# Mutating a nanobody against ribosomal RNA small subunit methyltransferase E

The target is ribosomal RNA small subunit methyltransferase E from a Chlamydiota bacterium.

Target sequence: MPENRFFLEDAFEKGLTVYLKGDELRHLRVMRREIGETIELVNGKNQLGHALLTHLDKETATLTLSNVIDAPPPERQLILAQALLKPKNLDLVIEKGTELGATAFWLFPGQKSEKKGLSPTQIQRCRHLTISALKQCGRLDLPDIRIMPLLADWEEFPPGNRFFGDRHSEESFRPPKGNTILFVGPEKGFSSEEKKLLSHHTQGVRIHSYVLRAETAALCFLALANFP

Starting nanobody, numbered sequentially along its chain: QVQLQESGGGLVQPGGSLRLSCAASGRGLSILVGSWFRQAPGKEREFVAVAVFELGLAFYADSVQGRFTVSRDDAKNTVYLQMNSLKPEDTAVYYCAINLKIEGKPPKTYWGQGTQVTVSS

Computed backbone of the complex, before any changes:
């Protein structure tokens, strides 16, 4: 069970000593870990470390890596380009989208979004949600979070397969194998101007016969993308 | 400040032995962990051995298991790598990495400067 994993953004090498501080140290104490125990470390960079707790101070836990397992990076990019949502809905998309294999979240203000941007604190919350999901679901790569401008101001669209959710499209979503970016609007949907722009650069596809809430559409889109 | 001095390297025939030393200078130190790495010409640095002294645990690379031993001498603040049954493949620069506790300070890792070991006829 990965519930006892700890996060440390260091490169891991067997035989090296690393340190937990702050929130991860607090987590280690709440879990009542003791000197001599082996714990699991993840760095979000495709490494799983087995580390011995060798020393424990009030401010620092000292750990020695007894083993390191390297996993290959994801074979393709799966980017969710999500128009900003209300906080609770965005939290759900980030957390569950990480579980569903998004390799990146590109967050942009939709013309009909209530929020125009994210504060540094809100961005850090999104990162904490991806780290929490990483520790729970057992993936070893941390998704990238990127703050994007309005769609009209995007200088270029990434190469690969590009789709947006369009309930009126006659085309059902047929998930591809390669690099993919999925565009999802805010709670009130994309504007007409945004739909024109997206139709020029991406393919509009139908995800479901019912009208989906934005956060449901995002997660459904990601789930379908896992079965090319 | 803590400084590490490595010694004990040199030229040795196959089947021979060497003992590398990694001595820490400073007052009020405790050696928690002693690690050894090596780097052969044109290759990446690789793990050799690590000893977690208070726990009585040590781990070795498969290539040196049974031939190499890590130990310490607390009175001299020194970590050792005893290398027996040396092979030409053991030729490399050996680096120690010592995790030290200084009274009143959090533990910190210090690296030695590297010691050449050459195994050749």
């Amino acid at each position: 069970m990965p519930e006892n994993r700890f996060f440390l953004e260091d490169a891991f090498e067997k035989g090296l000593t690393v340190y937990l501080k702050g929130d991860e140290l607090r987590h280690l104490r709440v879990m009542r870990r003791e000197i001599g125990e082996t714990i699991e470390l993840v760095n979000g960079k495709n490494q799983l470390g087995h580390a011995l707790l060798t020393h424990l101070d009030k401010e620092t836990a000292t750990l020695t890596l007894s083993n390191v397992i390297d996993a290959p990076p994801p074979e393709r990019q799966l980017i969710l380009a999500q128009a900003l949502l209300k906080p609770k809905n965005l939290d759900l998309v980030i957390e569950k989208g990480t579980e569903l294999g998004a390799t990146a979240f590109w967050l942009f203000p939709g013309q009909k979004s209530e929020k125009k941007g994210l504060s540094p604190t809100q961005i850090q919350r999104c990162r904490h949600l991806t780290i929490s999901a990483l520790k729970q679901c057992g993936r070893l790569d941390l998704p990238d979070i990127r703050i994007m401008p309005l769609l009209a101001d995007w200088e270029e669209f990434p190469p690969g397969n590009r789709f947006f959710g369009d309930r009126h499209s006659e085309e059902s979503f047929r998930p591809p194998k390669g690099n993919t970016i999925l565009f999802v609007g805010p709670e009130k949907g994309f504007s007409s101007e945004e739909k024109k722009l997206l139709s020029h650069h991406t393919q509009g596809v139908r995800i479901h016969s019912y009208v989906l809430r934005a956060e449901t559409a995002a997660l459904c889109f990601l789930a379908l993308a896992n079965f090319p | 400040q803590v400084q590490l001095q490595e010694s004990g390297g040199g030229l040795v025939q196959p089947g021979g032995s060497l003992r590398l030393s990694c001595a820490a200078s400073g007052r009020g130190l405790s050696i928690l962990v002693g690690s050894w790495f090596r780097q052969a010409p044109g290759k990446e640095r690789e793990f050799v051995a690590v000893a977690v002294f208070e726990l009585g645990l040590a781990f070795y690379a498969d290539s040196v298991q049974g031939r190499f031993t890590v130990s310490r001498d607390d009175a001299k603040n020194t970590v050792y790598l005893q290398m027996n049954s040396l092979k030409p493949e053991d030729t490399a620069v050996y680096y120690c990495a010592i995790n030290l506790k200084i009274e009143g300070k959090p533990p910190k890792t210090y690296w030695g400067q590297g010691t050449q070991v050459t195994v050749s006829s």

All structures and binding outcomes here are computer predictions, not measurements.

## Trial 1: T109N

Problem: After T109N, how well does this binder bind?

Solution: Probably far less well than before. In the starting design, T109 of CDR3 hydrogen-bonds to target Y19 through both backbone and side chain. With asparagine, also polar but differently shaped, no reliable binding pose emerges. The starting design remains the reference, the best so far and the basis for the next mutation.

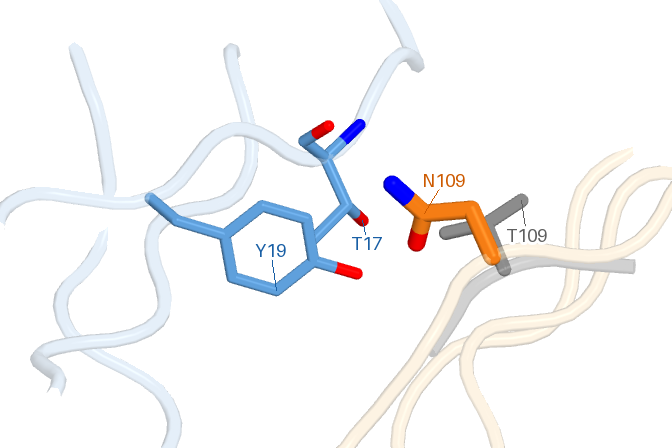
T109N laid onto the earlier pose, with the old side chain gray, the new one orange, and target T17 and Y19 blue. Here and below, any dashes link polar atoms that lie close in one sampled model; only those that persist from model to model count as bonds in the text.

## Trial 2: P106S

Problem: Predict the direction in which P106S shifts affinity for the target.

Solution: Upward; affinity likely rises. P106 in CDR3 only grazes target D57, whereas serine hydrogen-bonds to it. Proline has no donor to offer an acidic residue, so the new bond plausibly explains the gain, even though binder V52 loses its contact with target T54. P106S joins the reference.

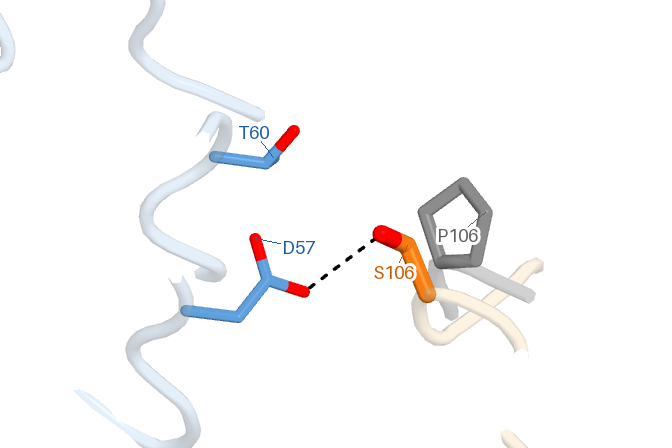
P106S with target D57 and T60.

## Trial 3: T109N

Problem: With S106 in place, tell me whether T109N affects how the binder binds the target.

Solution: It seems to: predicted binding weakens. The reference still has T109 hydrogen-bonded to target Y19, while the variant cannot be placed with confidence. Serine at binder position 106 apparently does not make this threonine dispensable, and T109 stays.

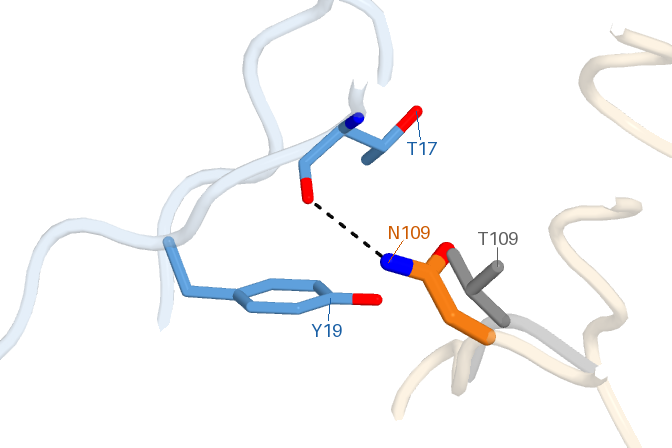
T109N beside target T17 and Y19.

## Trial 4: A58T

Problem: If you try A58T in the binder, what outcome for binding do you anticipate?

Solution: An improvement is predicted. Neither alanine nor threonine at this CDR2 position makes a lasting contact with the target, so the contacts do not explain it. An indirect effect is conceivable, since the flanking binder residues L57 and F59 both rest against target L52. A58T is carried forward.

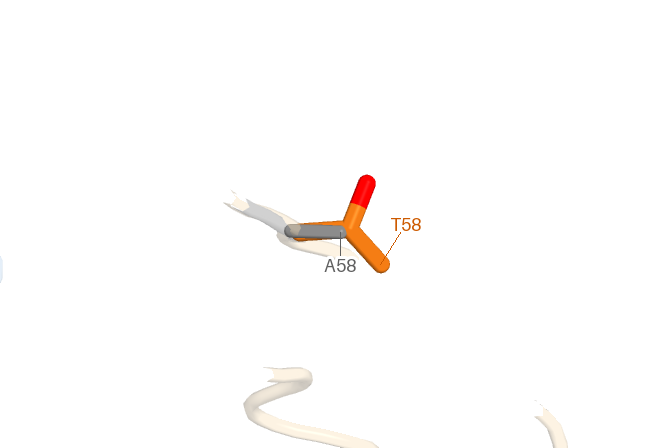
A58T, with no target residue near enough to draw.

## Trial 5: T109N

Problem: Evaluate T109N against the reference, which now carries P106S/A58T.

Solution: It probably underperforms the reference by a wide margin. This time N109 keeps the backbone and side-chain hydrogen bonds that threonine makes to target Y19, and also bonds to the backbone of target T17. These contacts do not account for the loss; added hydrogen bonding need not mean a better design. The reference is unchanged.

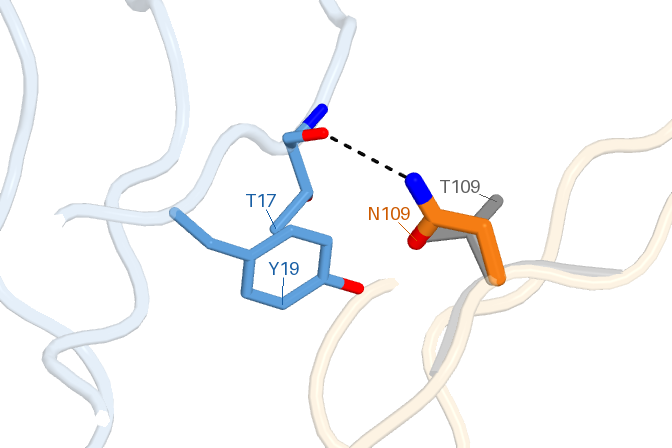
T109N and the target residues T17 and Y19.

## Trial 6: V52I

Problem: Suppose V52I is present. Does the nanobody become a poorer binder?

Solution: Yes, a much poorer one, by prediction. V52 in CDR2 sits against target T64, and with isoleucine the binder finds no dependable pose. Both residues are hydrophobic and beta-branched, which suggests that there is little room for the extra carbon. V52 is retained.

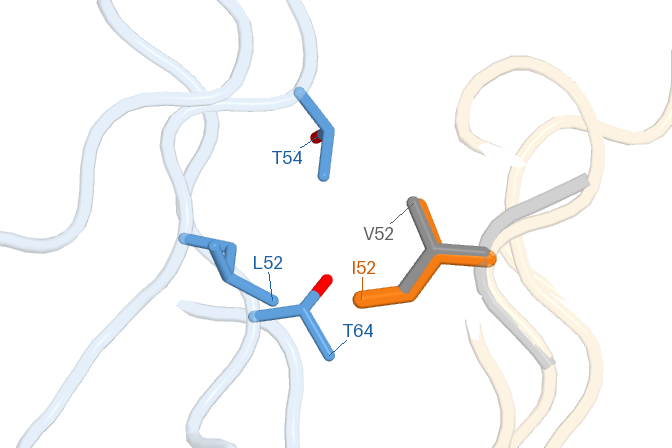
V52I with target L52, T54 and T64.

## Trial 7: L100I/K105E

Problem: After L100I/K105E, how well does this binder bind?

Solution: Probably better than before. Neither CDR3 position touches the target consistently, before or after, so direct contacts offer no explanation. Altered branching at 100 or reversed charge at 105 might influence the loop's shape or electrostatics, but neither mutation can be credited alone. Both enter the reference.

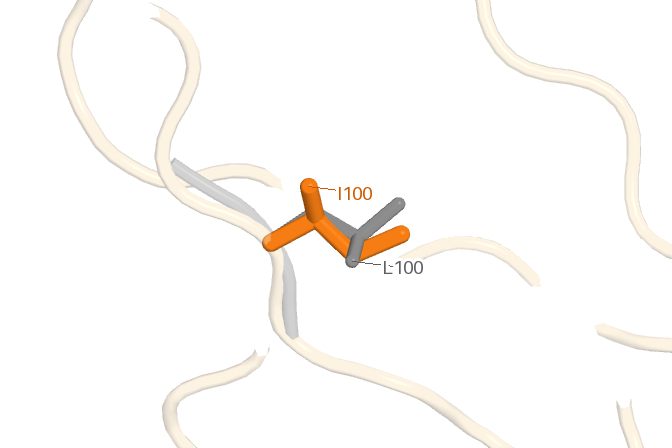
L100I, with no target residue close enough to show.

## Trial 8: T109L

Problem: Predict which way T109L moves affinity for the target.

Solution: Downward; affinity likely drops. Leucine preserves the backbone hydrogen bond to target Y19 but replaces threonine's side-chain bond with packing. Elsewhere, binder V52, L55 and N99 gain packing against target T54, L52 and T17, respectively, while binder F59 loses target L52. Since asparagine also fares worse, even when it bonds to Y19, the site may prefer threonine's compact shape together with its hydroxyl. The reference keeps T109.

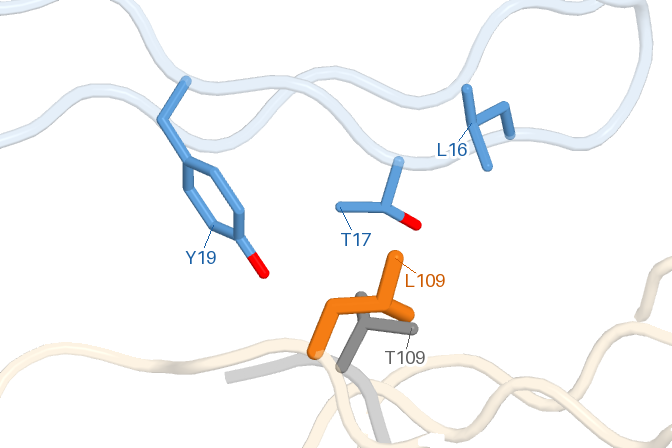
T109L with target L16, T17 and Y19.

## Trial 9: V33L

Problem: Tell me whether V33L affects binding to the target.

Solution: It seems to: modelled binding weakens sharply. V33 in CDR1 only brushes target T17, T54 and T64, yet the leucine variant has no convincing pose. A lightly touching residue may still occupy a space too tight for a longer side chain. V33L is dropped.

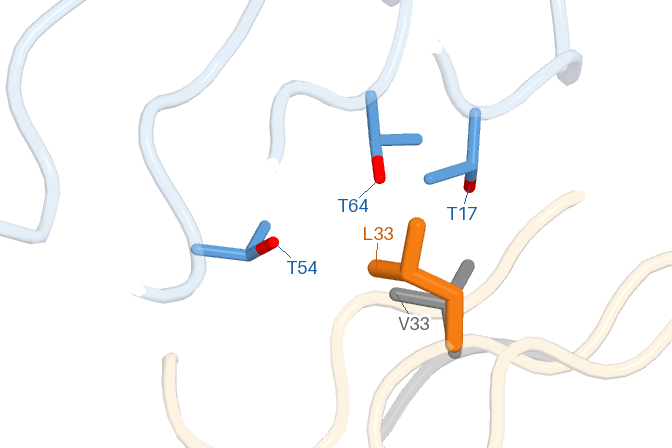
V33L laid onto the earlier pose, with target T17, T54 and T64.

## Trial 10: N99L

Problem: If you try N99L, what do you anticipate for binding?

Solution: A decline is expected. N99 in CDR3 hydrogen-bonds to target Y19, which a leucine side chain cannot do. The binder adopts a different pose, with L99 against target N226, suggesting that the asparagine helps hold it at the original site. N99 remains in the reference.

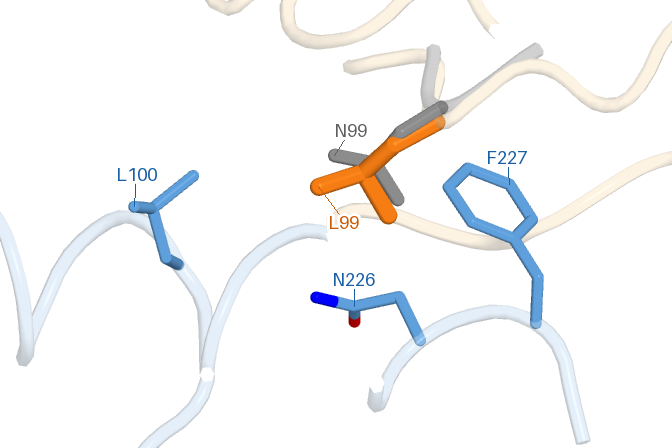
N99L with the old binder laid onto the new pose, showing target L100, N226 and F227.

## Trial 11: S35V/S106T

Problem: Evaluate how S35V/S106T compares with the reference.

Solution: It probably falls far short. In the reference, S35 of CDR1 hydrogen-bonds to the backbone of target G15, and S106 of CDR3 to target D57. The variant yields no trustworthy pose. Valine removes a hydroxyl, while threonine keeps one but adds a methyl group; either mutation, or both, could be responsible. Both serines stay.

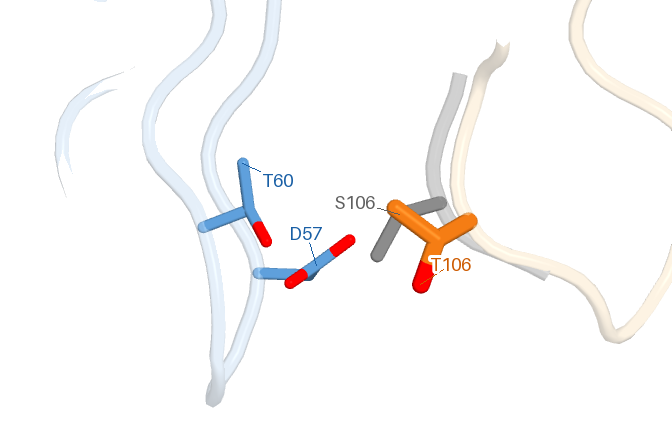
S106T laid onto the earlier pose, with target D57 and T60.

## Trial 12: V52L

Problem: Suppose the binder carries V52L. Does it bind the target more poorly?

Solution: Yes, far more poorly, according to the prediction. Valine lies against target T64, whereas leucine leaves the binder's placement uncertain. Leucine and isoleucine branch differently but fare alike, pointing to size as the likely difficulty. The reference stands.

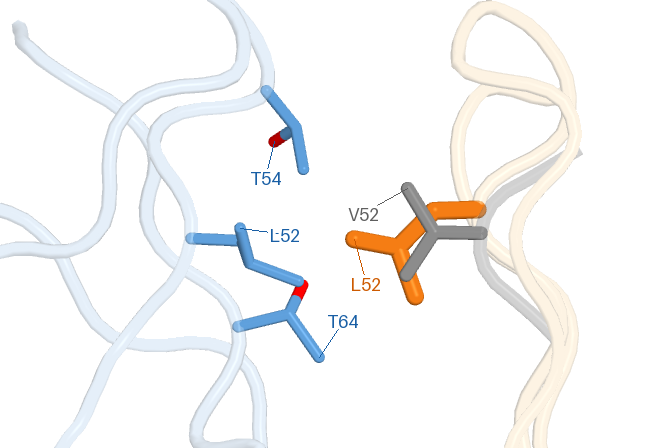
V52L beside target L52, T54 and T64.

## Trial 13: V33L/L57F

Problem: After V33L/L57F, how well does the nanobody bind?

Solution: Probably much less well than before. Binder V33 lightly touches target T17, T54 and T64, and L57 in CDR2 makes hydrophobic contact with target L52. With both enlarged, no clear pose is found. V33L alone already causes a large predicted loss, so the effect of L57F remains unknown. Neither is kept.

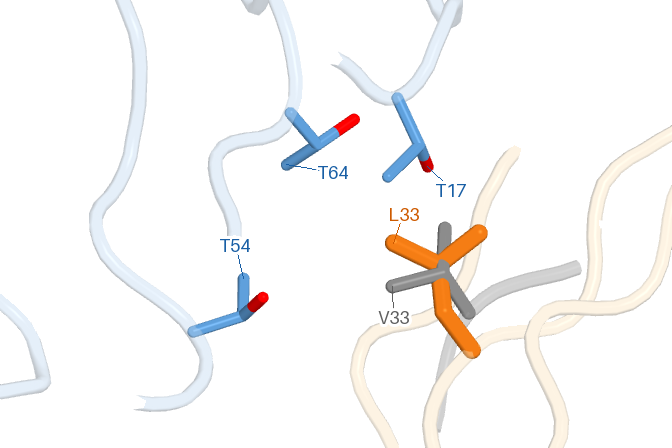
V33L with target T17, T54 and T64.

## Trial 14: L55D

Problem: Predict the direction in which L55D shifts affinity.

Solution: Downward; affinity likely drops steeply. L55 in CDR2 covers target G36, and the aspartate variant has no well-defined pose. Glycine offers no side chain to pair with a charge, so aspartate may both sacrifice packing and be costly to bury. L55 is retained.

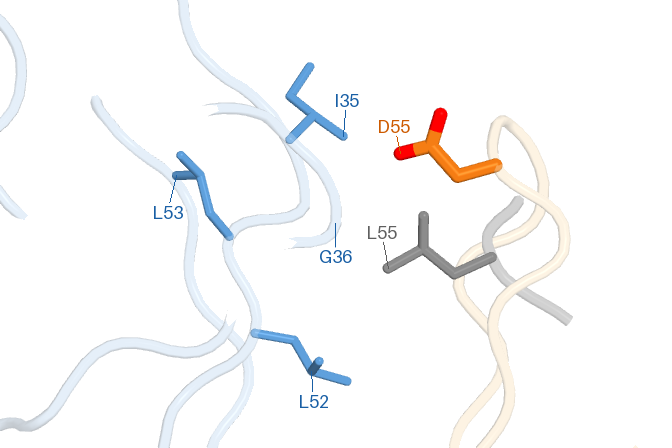
L55D with target I35, G36, L52 and L53.

## Trial 15: V52E

Problem: Tell me whether V52E changes how the binder binds.

Solution: It seems to: computed binding weakens greatly. Where valine contacts target T64, glutamate lies against target L52 and T54, and binder F59 loses its contact with target L52. A charge beside a hydrophobic residue may add a penalty, but the feature shared by every replacement at this position is that it is larger than valine. V52E is not adopted.

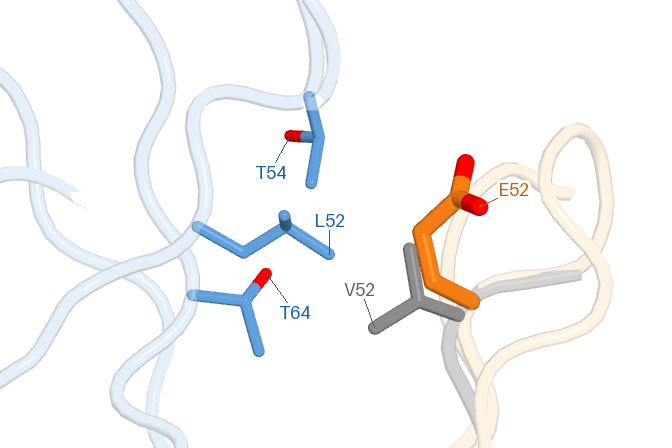
V52E with target L52, T54 and T64.

## What this target wants from a binder

The best design overall carries P106S/A58T/L100I/K105E. It is predicted to bind far better than the starting nanobody, with a confidently modelled interface.

Final sequence: QVQLQESGGGLVQPGGSLRLSCAASGRGLSILVGSWFRQAPGKEREFVAVAVFELGLTFYADSVQGRFTVSRDDAKNTVYLQMNSLKPEDTAVYYCAINIKIEGESPKTYWGQGTQVTVSS

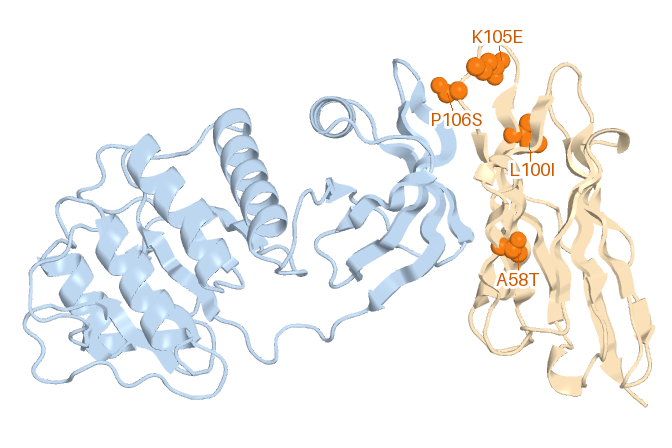
The final complex, with the target pale blue, the binder pale orange, and the side chains changed by P106S/A58T/L100I/K105E as orange spheres.

The predictions favor small polar side chains at key CDR3 positions: N99 and T109 to hydrogen-bond with target Y19, and S106 to reach target D57. They also favor T58 and the I100/E105 pair in the binder, for reasons the contacts do not reveal.

In CDR2, the favored contacts use hydrophobic side chains, with V52 on target T64, L55 on target G36, and L57 and F59 on target L52. Binder S35 supplies a hydrogen bond to the backbone of target G15, although its contribution is never isolated.

Other contacts persist without being tested. The binder's framework aromatics F37, F47 and W111, along with V50, cover the target stretch from E13 to L16. Binder R45 forms a salt bridge with target E13, and binder L32, K101 and P107 gather around target H55.

The predictions argue against enlarging binder V33 or V52, putting aspartate at 55 or leucine at 99, and exchanging T109 for asparagine or leucine. Against this surface, even a single added carbon can carry a large predicted cost.